A leucine at the very end of the chain marked one edge of this site on a bacterial DndE family protein, a largely helical surface of hydrophobic side chains mixed with charged ones. The binder was a nanobody, numbered here sequentially along its chain. All structures and binding effects were computed and would need confirming by experiment.

Target: MNYLPNEIVLSVKTTHKFSYIKQKVGITPNIMARIAILKALELDLKPSNLETPESLNQKIPRDIAFGDYSDIFNFGIKEYIDNHSYTGDITELITNLIETGSYKIGNFKKYQDLETSL

Starting nanobody: EVQLVESGGGLVQAGDSLRLSCTASGRTFKLSLIAWFRQAPGKEREFVSVIILAGGITDYADSVRGRFSISADSAKNTVYLQMNSLKPEDTAVYYCAVENLFLFLLRPGRGKFSHWGQGTQVTVSS

Predicted starting complex, target first:
């Protein structure tokens, strides 16, 4: 079953952070969204403990967001939903996972800083 | 730091089976990939199989698909490569390698693994 929505949505705060990272080290927001989702899934927080956005901004189509790795993310989202008995909107869940992971990813000026943090 | 130890290699005849083991010591994460590569004398190292530990997602090189099977036992921090219907062309040193899924997603290609085992020799006689 495919749990991935047609698009993912970033908050204003996360859009700004990922734009800053792109400017400094060249990593595009779609790749940073992948890293943020994985970081949040690694934390395995209850849905009620995920960061939630104050306002929404950038939308990224599913194909661009996940690229060739859709199976990995579909598995991760399914496992999270099952483990936490999540029944809410999946697009909202993914936004909250990205917000949570984005918060945990530090600000950095160099590519090596990101690799060290992961 | 992760350290990898391969075992299970040996000399067998064509048509036989072998099971290779790759045991990881040190910290491993559920968001890791463990892969097998092989290198025959005078040839470049080639991909054999990979497992993503979270969810057990697997892939295989075409030359071994249907004959080889990769699996993991998380309780023992061990990944296995079951090699059936062995052929002389399977003769090689087999290496296991591990990478962090985060770093793998940042880097292009499957050949960029940061930690490698020492290898185990598999020899298949006709």
């Amino acid at each position: 079953m495919n749990y991935l929505p047609n698009e993912i949505v970033l908050s204003v705060k996360t859009t700004h952070k990922f734009s800053y990272i792109k400017q400094k080290v060249g990593i595009t927001p779609n790749i940073m969204a992948r890293i943020a989702i994985l970081k949040a899934l690694e934390l395995d927080l209850k849905p009620s403990n995920l960061e939630t956005p104050e306002s929404l901004n950038q939308k990224i189509p599913r194909d661009i967001a996940f690229g060739d790795y859709s199976d990995i993310f579909n598995f991760g989202i399914k496992e999270y939903i099952d483990n936490h008995s999540y029944t809410g909107d999946i697009t909202e869940l993914i936004t909250n996972l990205i917000e949570t992971g984005s918060y945990k990813i530090g600000n950095f000026k160099k590519y090596q800083d990101l690799e060290t943090s992961l | 730091e992760v350290q990898l130890v391969e075992s299970g290699g040996g000399l067998v005849q064509a048509g036989d089976s072998l099971r290779l083991s790759c045991t990881a010591s040190g910290r491993t994460f559920k968001l890791s990939l463990i892969a097998w590569f092989r290198q025959a004398p005078g040839k470049e190292r080639e991909f054999v199989s990979v497992i993503i530990l979270a969810g057990g997602i697997t892939d295989y090189a075409d030359s071994v698909r249907g004959r080889f099977s990769i699996s993991a036992d998380s309780a023992k921090n061990t990944v296995y490569l079951q090699m059936n219907s062995l052929k002389p062309e399977d003769t090689a040193v087999y290496y296991c390698a591990v990478e962090n899924l985060f770093l793998f997603l940042l880097r292009p290609g499957r050949g960029k693994f940061s930690h490698w085992g020492q290898g185990t020799q598999v020899t298949v006689s006709s």

Initially, the binder's CDR3 laid a hydrophobic run, Leu101 to Leu106, across target residues including Ile35, Leu38, Tyr69 and the terminal Leu118, with Asn100 and Arg107 making polar contacts at either end. CDR1 reached the target's Glu42, and CDR2 its Ile72.

Under Gly55→Tyr in CDR2 and Leu101→Glu in CDR3, the predicted interface became weaker. Gly55 had grazed the target's Phe75 and Leu101 had rested on its Leu38, but the variant could not be placed reliably. Added bulk or a charge beside Leu38 could have been responsible.

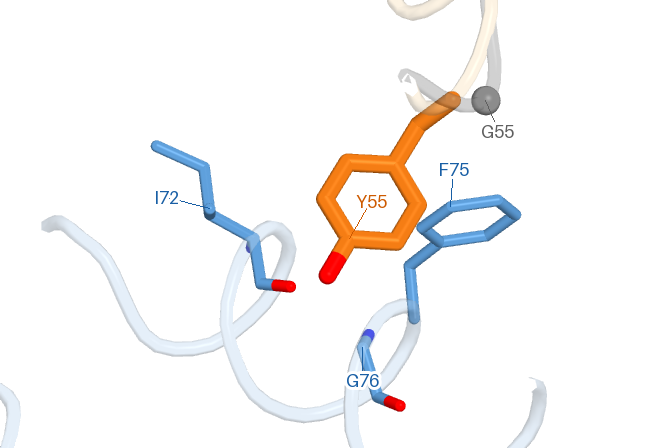
Gly55→Tyr, laid onto the earlier pose near the target's Ile72, Phe75 and Gly76, with the old side chain gray, the new one orange and target residues blue. Throughout, dashed lines are the polar contacts of just the one model drawn; only those that persist from model to model count as bonds in the text.

For Ile52→Met in CDR2, the prediction was enhanced binding. Both side chains lay against the target's Ile72, so the contacts did not explain the gain, though flexible methionine may have fitted more comfortably. This became the working design.

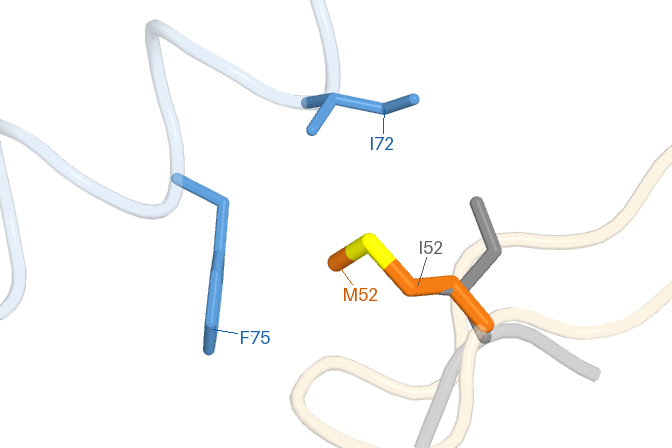
Ile52→Met beside the target's Ile72 and Phe75.

With Leu103→Arg and Leu105→Met in CDR3, the modelled hold was much looser. Leu103 had met the target's Glu115, and Leu105 its aromatic Tyr69 and Phe73. Arginine near a glutamate looked plausible on paper, but no dependable pose emerged, and the two effects could not be separated.

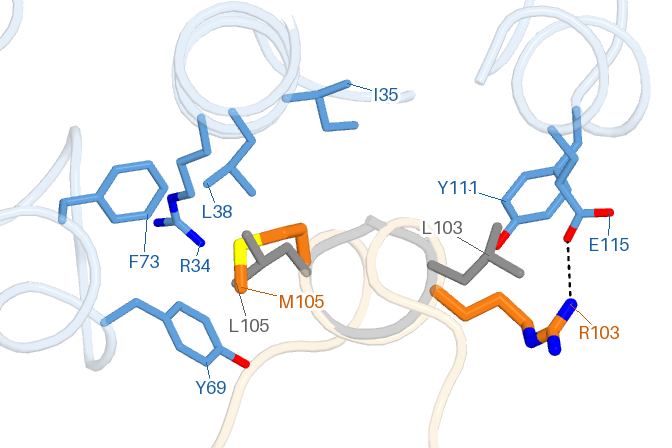
Leu103→Arg and Leu105→Met near the target's Tyr69, Phe73 and Glu115.

The Leu31→Ala form, altered in CDR1, was predicted to perform far worse than the working design. Leu31 had only brushed the target's Leu38 and Glu42, yet shortening it left the pose uncertain. Such light contacts hardly explained this; the leucine may also have supported neighboring binder loops.

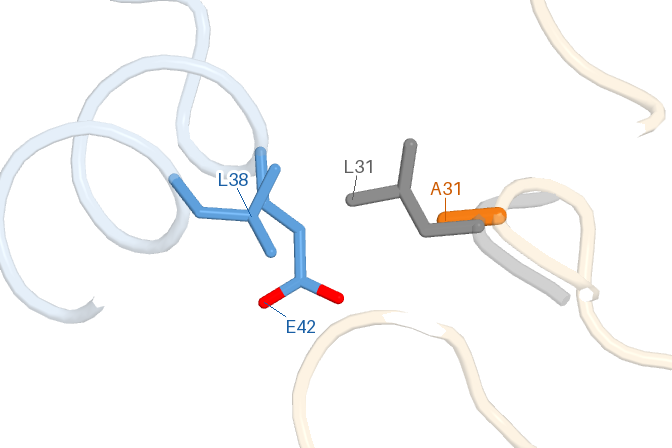
Leu31→Ala, laid onto the earlier pose beside the target's Leu38 and Glu42.

The Ile57→Tyr variant, in CDR2, showed essentially unchanged predicted binding. The ring kept isoleucine's contacts with the target's Asp71 and Ile72 and added Phe75. However, the binder's Met52 left Ile72 and its Asn100 lost a hydrogen bond to the backbone of Leu118, perhaps cancelling the gain. Ile57 stayed.

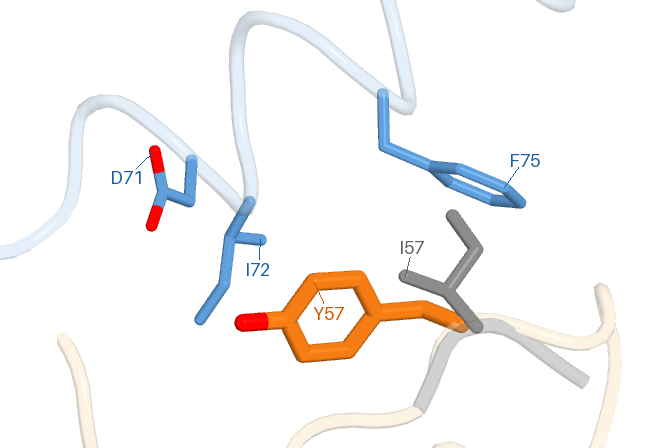
Ile57→Tyr near the target's Asp71, Ile72 and Phe75, with the old binder laid onto the new pose.

Under Phe102→Trp and Pro108→Ser in CDR3, the computed interface weakened greatly. Phe102 had sat among the target's Leu38, Lys39, Glu42 and Leu118, and Pro108 against Tyr69; the variant had no trustworthy placement. The larger ring might have crowded the site, or losing proline might have slackened the loop.

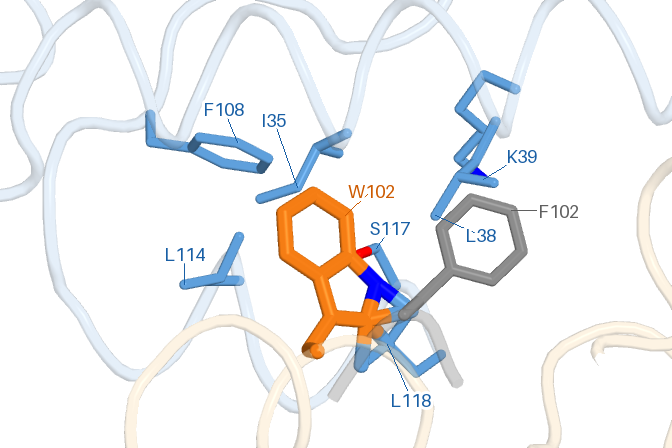
Phe102→Trp among the target's Ile35, Leu38, Lys39 and Leu118.

For Leu101→Ala with Arg107→Lys, the prediction was sharply reduced binding. Leu101 had covered the target's Leu38 and Ile72, while Arg107 had leaned on Tyr111 and formed a salt bridge with Glu115. The new pose was unresolved. Alanine offered less hydrophobic surface and lysine kept the charge with less reach, so either could have mattered.

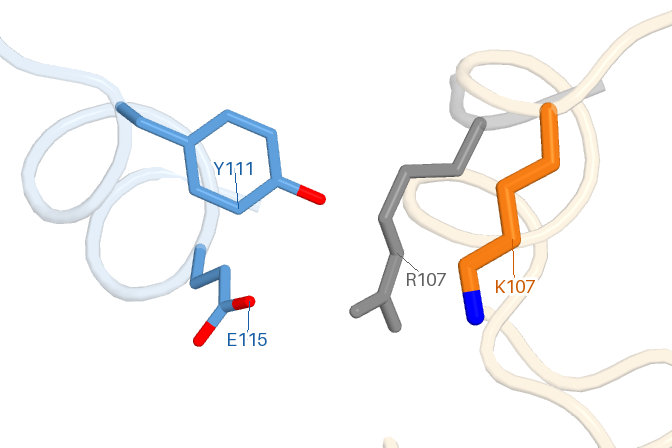
Arg107→Lys near the target's Tyr111 and Glu115.

With Ala54→Phe in CDR2 and Leu105→Ile in CDR3, the modelled hold was tighter. Where alanine had skimmed the target's Phe75, phenylalanine settled against Leu38, Ile72, Phe75 and Gly76. Isoleucine kept leucine's contacts with Tyr69 and Phe73 and added Arg34 and Leu38. Both plausibly buried more nonpolar surface, though neither could be credited alone. The pair entered the working design.

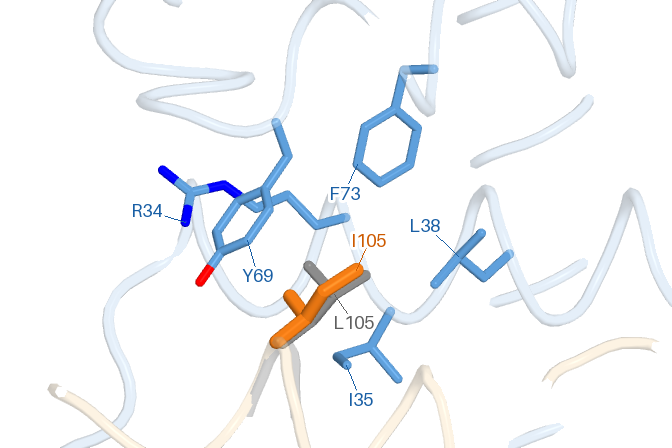
Leu105→Ile among the target's Arg34, Leu38, Tyr69 and Phe73.

The Asn100→Leu form was predicted to do worse than the working design. Leucine could not replace the amide's hydrogen bond to the target's Leu118 backbone and found no lasting partner. Contacts gained elsewhere, including a hydrogen bond from the binder's Thr28 to Glu42, apparently did not compensate, and its Phe54 also left Phe75.

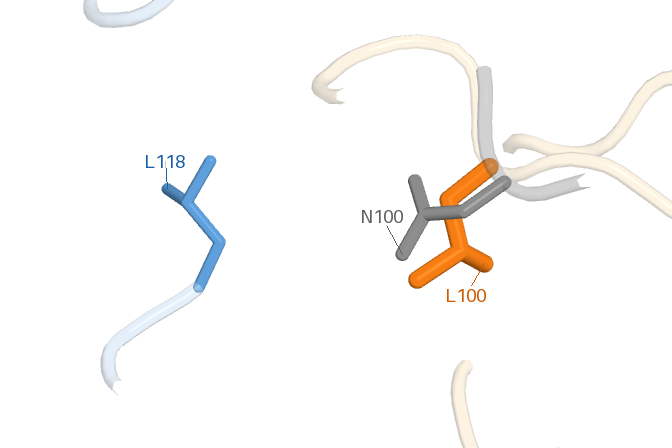
Asn100→Leu beside the target's Leu118.

The Phe102→Leu variant showed about the same predicted binding. Leucine still reached the target's Ile35, Leu38, Lys39 and Leu118, though not Glu42. The binder's Leu106 gained contacts while its Ile105 lost one. An aromatic ring thus seemed dispensable here, but Phe102 was retained.

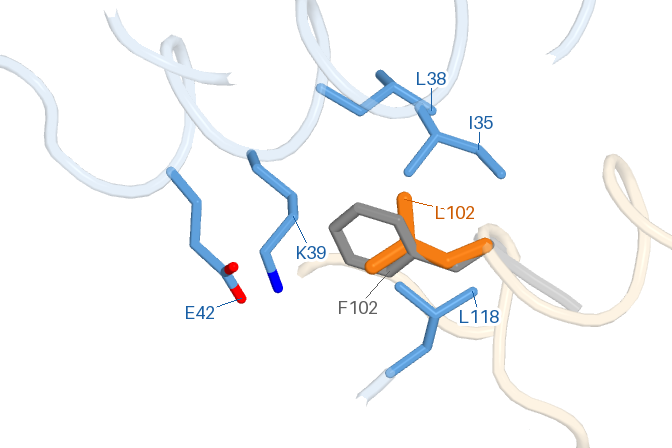
Phe102→Leu among the target's Ile35, Leu38, Lys39, Glu42 and Leu118.

Under Leu101→Lys and Phe102→Met, the predicted interface became far weaker. These neighbors had both touched the target's Leu38, with Phe102 spanning the surface from Ile35 to Leu118, and no reliable pose remained. A charge on this hydrophobic patch was a reasonable suspect, but methionine was never tested alone.

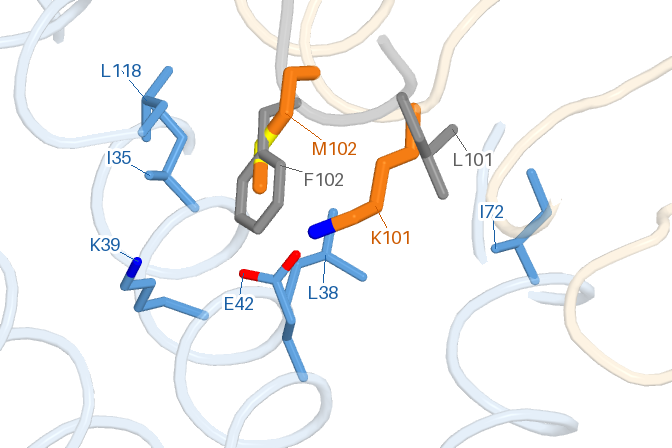
Leu101→Lys and Phe102→Met near the target's Leu38, Lys39, Ile72 and Leu118.

For Gly55→Arg, the prediction was reduced binding. Glycine had lain lightly by the target's Phe75, whereas arginine formed a salt bridge with Glu79. Meanwhile the binder's Phe54 lost Ile72, Phe75 and Gly76, although its Ile57 picked up Phe75. The large side chain probably shifted the loop, trading hydrophobic burial for a less valuable ion pair.

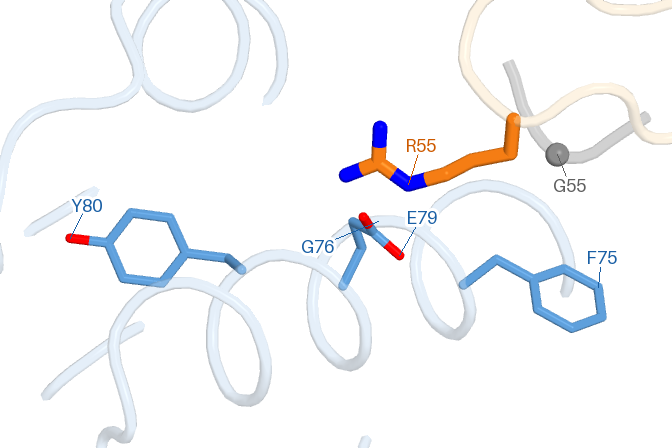
Gly55→Arg near the target's Phe75, Gly76, Glu79 and Tyr80.

With Arg107→Gly, the modelled hold was looser. Glycine made no persistent contact in place of the salt bridge to the target's Glu115. The binder's Arg110 took over that pairing and met Tyr111, but its Ile105 slipped off Phe73. The replacement bridge seemingly did not support the loop as well.

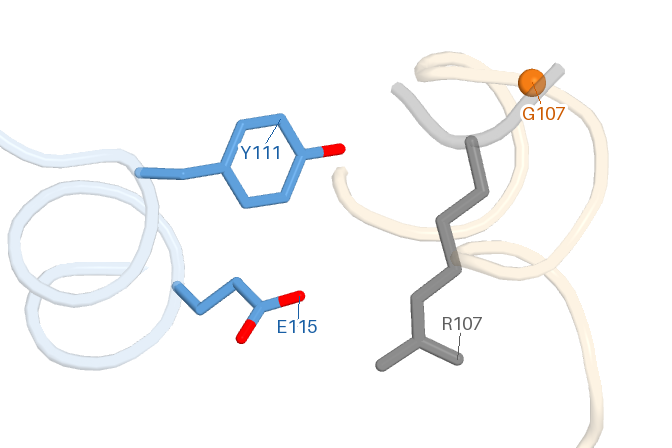
Arg107→Gly near the target's Tyr111 and Glu115.

The Ile105→Ser form was predicted to fall far below the working design. Isoleucine had nestled among the target's Arg34, Leu38, Tyr69 and Phe73; serine merely grazed Ile31, and the binder adopted another pose. A small polar group probably could not fill the space that had anchored CDR3.

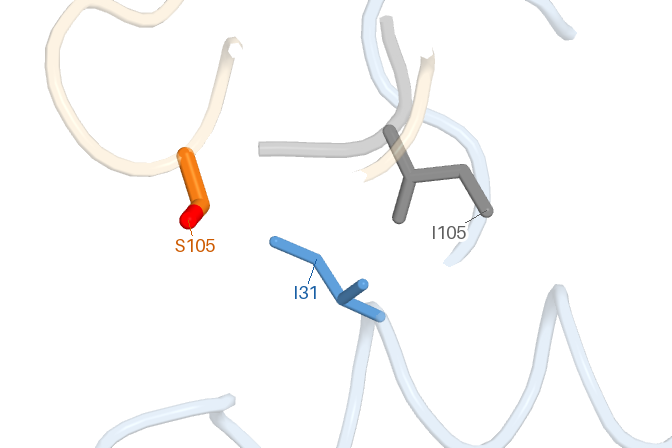
Ile105→Ser near the target's Ile31, with the old binder laid onto the new pose.

The variant with Leu101→Arg and Leu103→Val showed much poorer predicted binding. Leu101 had lain on the target's Leu38, and Leu103 on Glu115 and Leu118, but their replacements could not be positioned with confidence. Every variant altering Leu101 had lost ground, suggesting a need for hydrophobic bulk there, although each carried a second change.

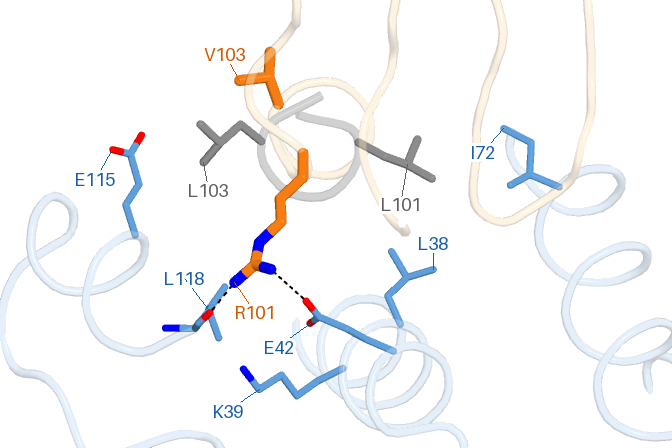
Leu101→Arg and Leu103→Val near the target's Leu38, Ile72, Glu115 and Leu118.

Under Ile57→Phe, the computed interface became far stronger, and this became the working design. Isoleucine had by then only skimmed the target's Asp71 and Ile72; phenylalanine pressed against both and Phe75. The binder's Met52 also reached Phe75, its Leu31 settled on Leu38, and its Lys30 hydrogen-bonded to the Glu42 backbone. Its Phe54 gave up Ile72 and Phe75, and its Leu106 left Ile27. Tyrosine had reached the same three residues without benefit, so either its hydroxyl or the earlier background, lacking Phe54 and Ile105, may have made the difference.

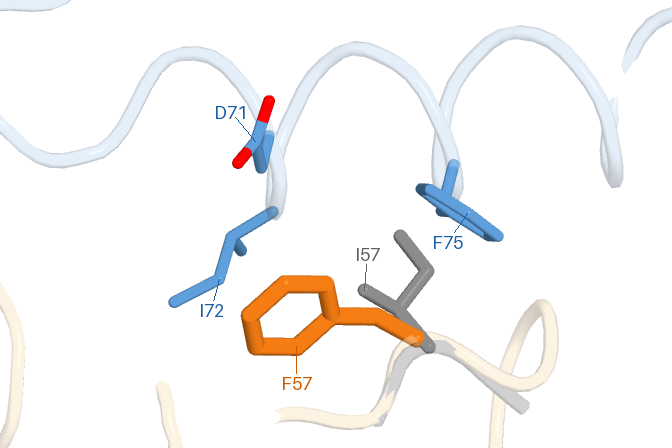
Ile57→Phe near the target's Asp71, Ile72 and Phe75, with the old binder laid onto the new pose.

For Gly56→Gln in CDR2, the prediction was reduced binding. Both residues made only glancing contact with the target's Phe75, which left the loss unexplained. Glycine may have allowed a backbone turn that glutamine strained.

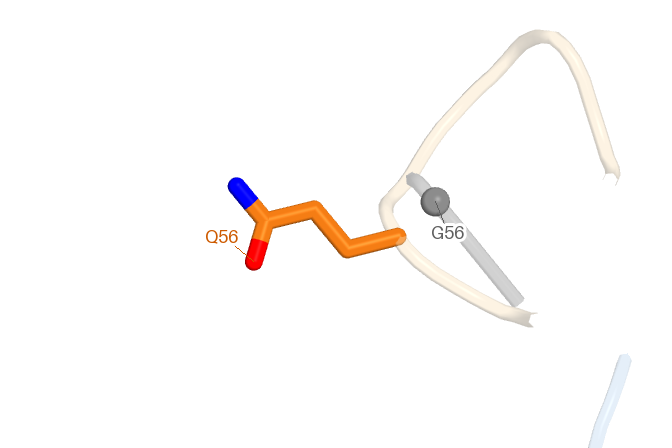
Gly56→Gln, with no target residue close enough to be drawn.

With Asn100→Gln, the modelled hold was much looser. The longer amide only brushed the target's Leu118 instead of hydrogen-bonding to its backbone, and the binder's Leu103 lost Leu118 too, although its Leu106 gained Ile35. Together with the leucine variant, this suggested that both asparagine's polarity and its length mattered.

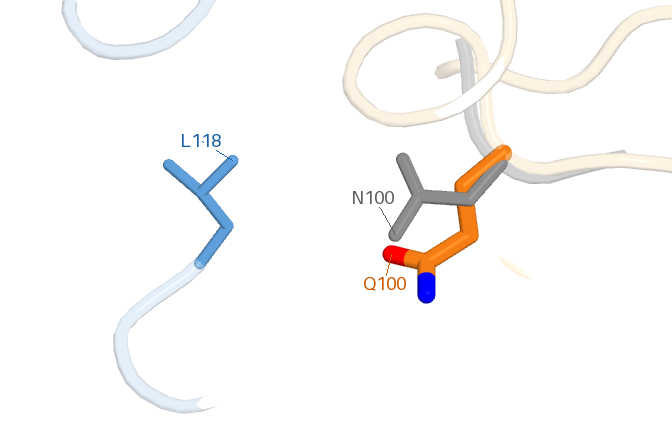
Asn100→Gln beside the target's Leu118.

The best design overall carried Ile52→Met, Ala54→Phe, Ile57→Phe and Leu105→Ile. Its predicted binding was far better than at the start, with a confidently modelled interface.

Final nanobody: EVQLVESGGGLVQAGDSLRLSCTASGRTFKLSLIAWFRQAPGKEREFVSVIMLFGGFTDYADSVRGRFSISADSAKNTVYLQMNSLKPEDTAVYYCAVENLFLFILRPGRGKFSHWGQGTQVTVSS

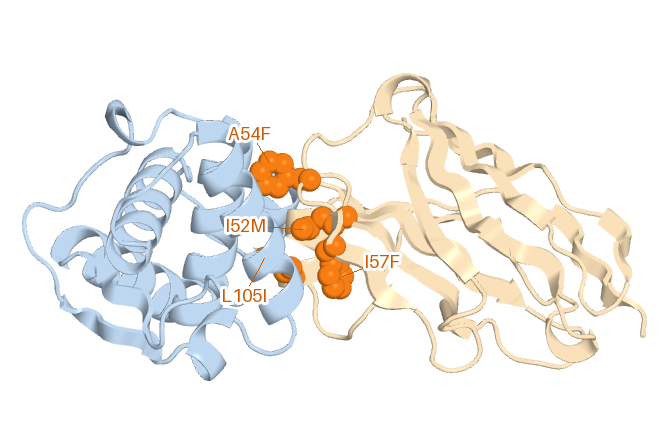
The whole final complex, with the target pale blue, the binder pale orange and side chains differing from the start as orange spheres.

The predictions favored a binder that covered two adjoining, largely hydrophobic areas. Over the target's Ile35, Leu38, Tyr69 and Phe73, they favored a nonpolar CDR3, with isoleucine at 105, phenylalanine or leucine at 102 and, less certainly, leucines at 101 and 103, alongside Leu31 in CDR1. Along the target's helix from Asp71 to Glu79, they favored Met52 and Phe57 in CDR2, with Phe54 supported only jointly with Ile105. The preferred polar anchors were the binder's Asn100 on the Leu118 backbone and its Arg107 opposite Glu115. The predictions argued against shortening Leu31, making position 105 small and polar, replacing either anchor, or enlarging the glycines at 55 and 56, and more tentatively against charges at 101 or 103.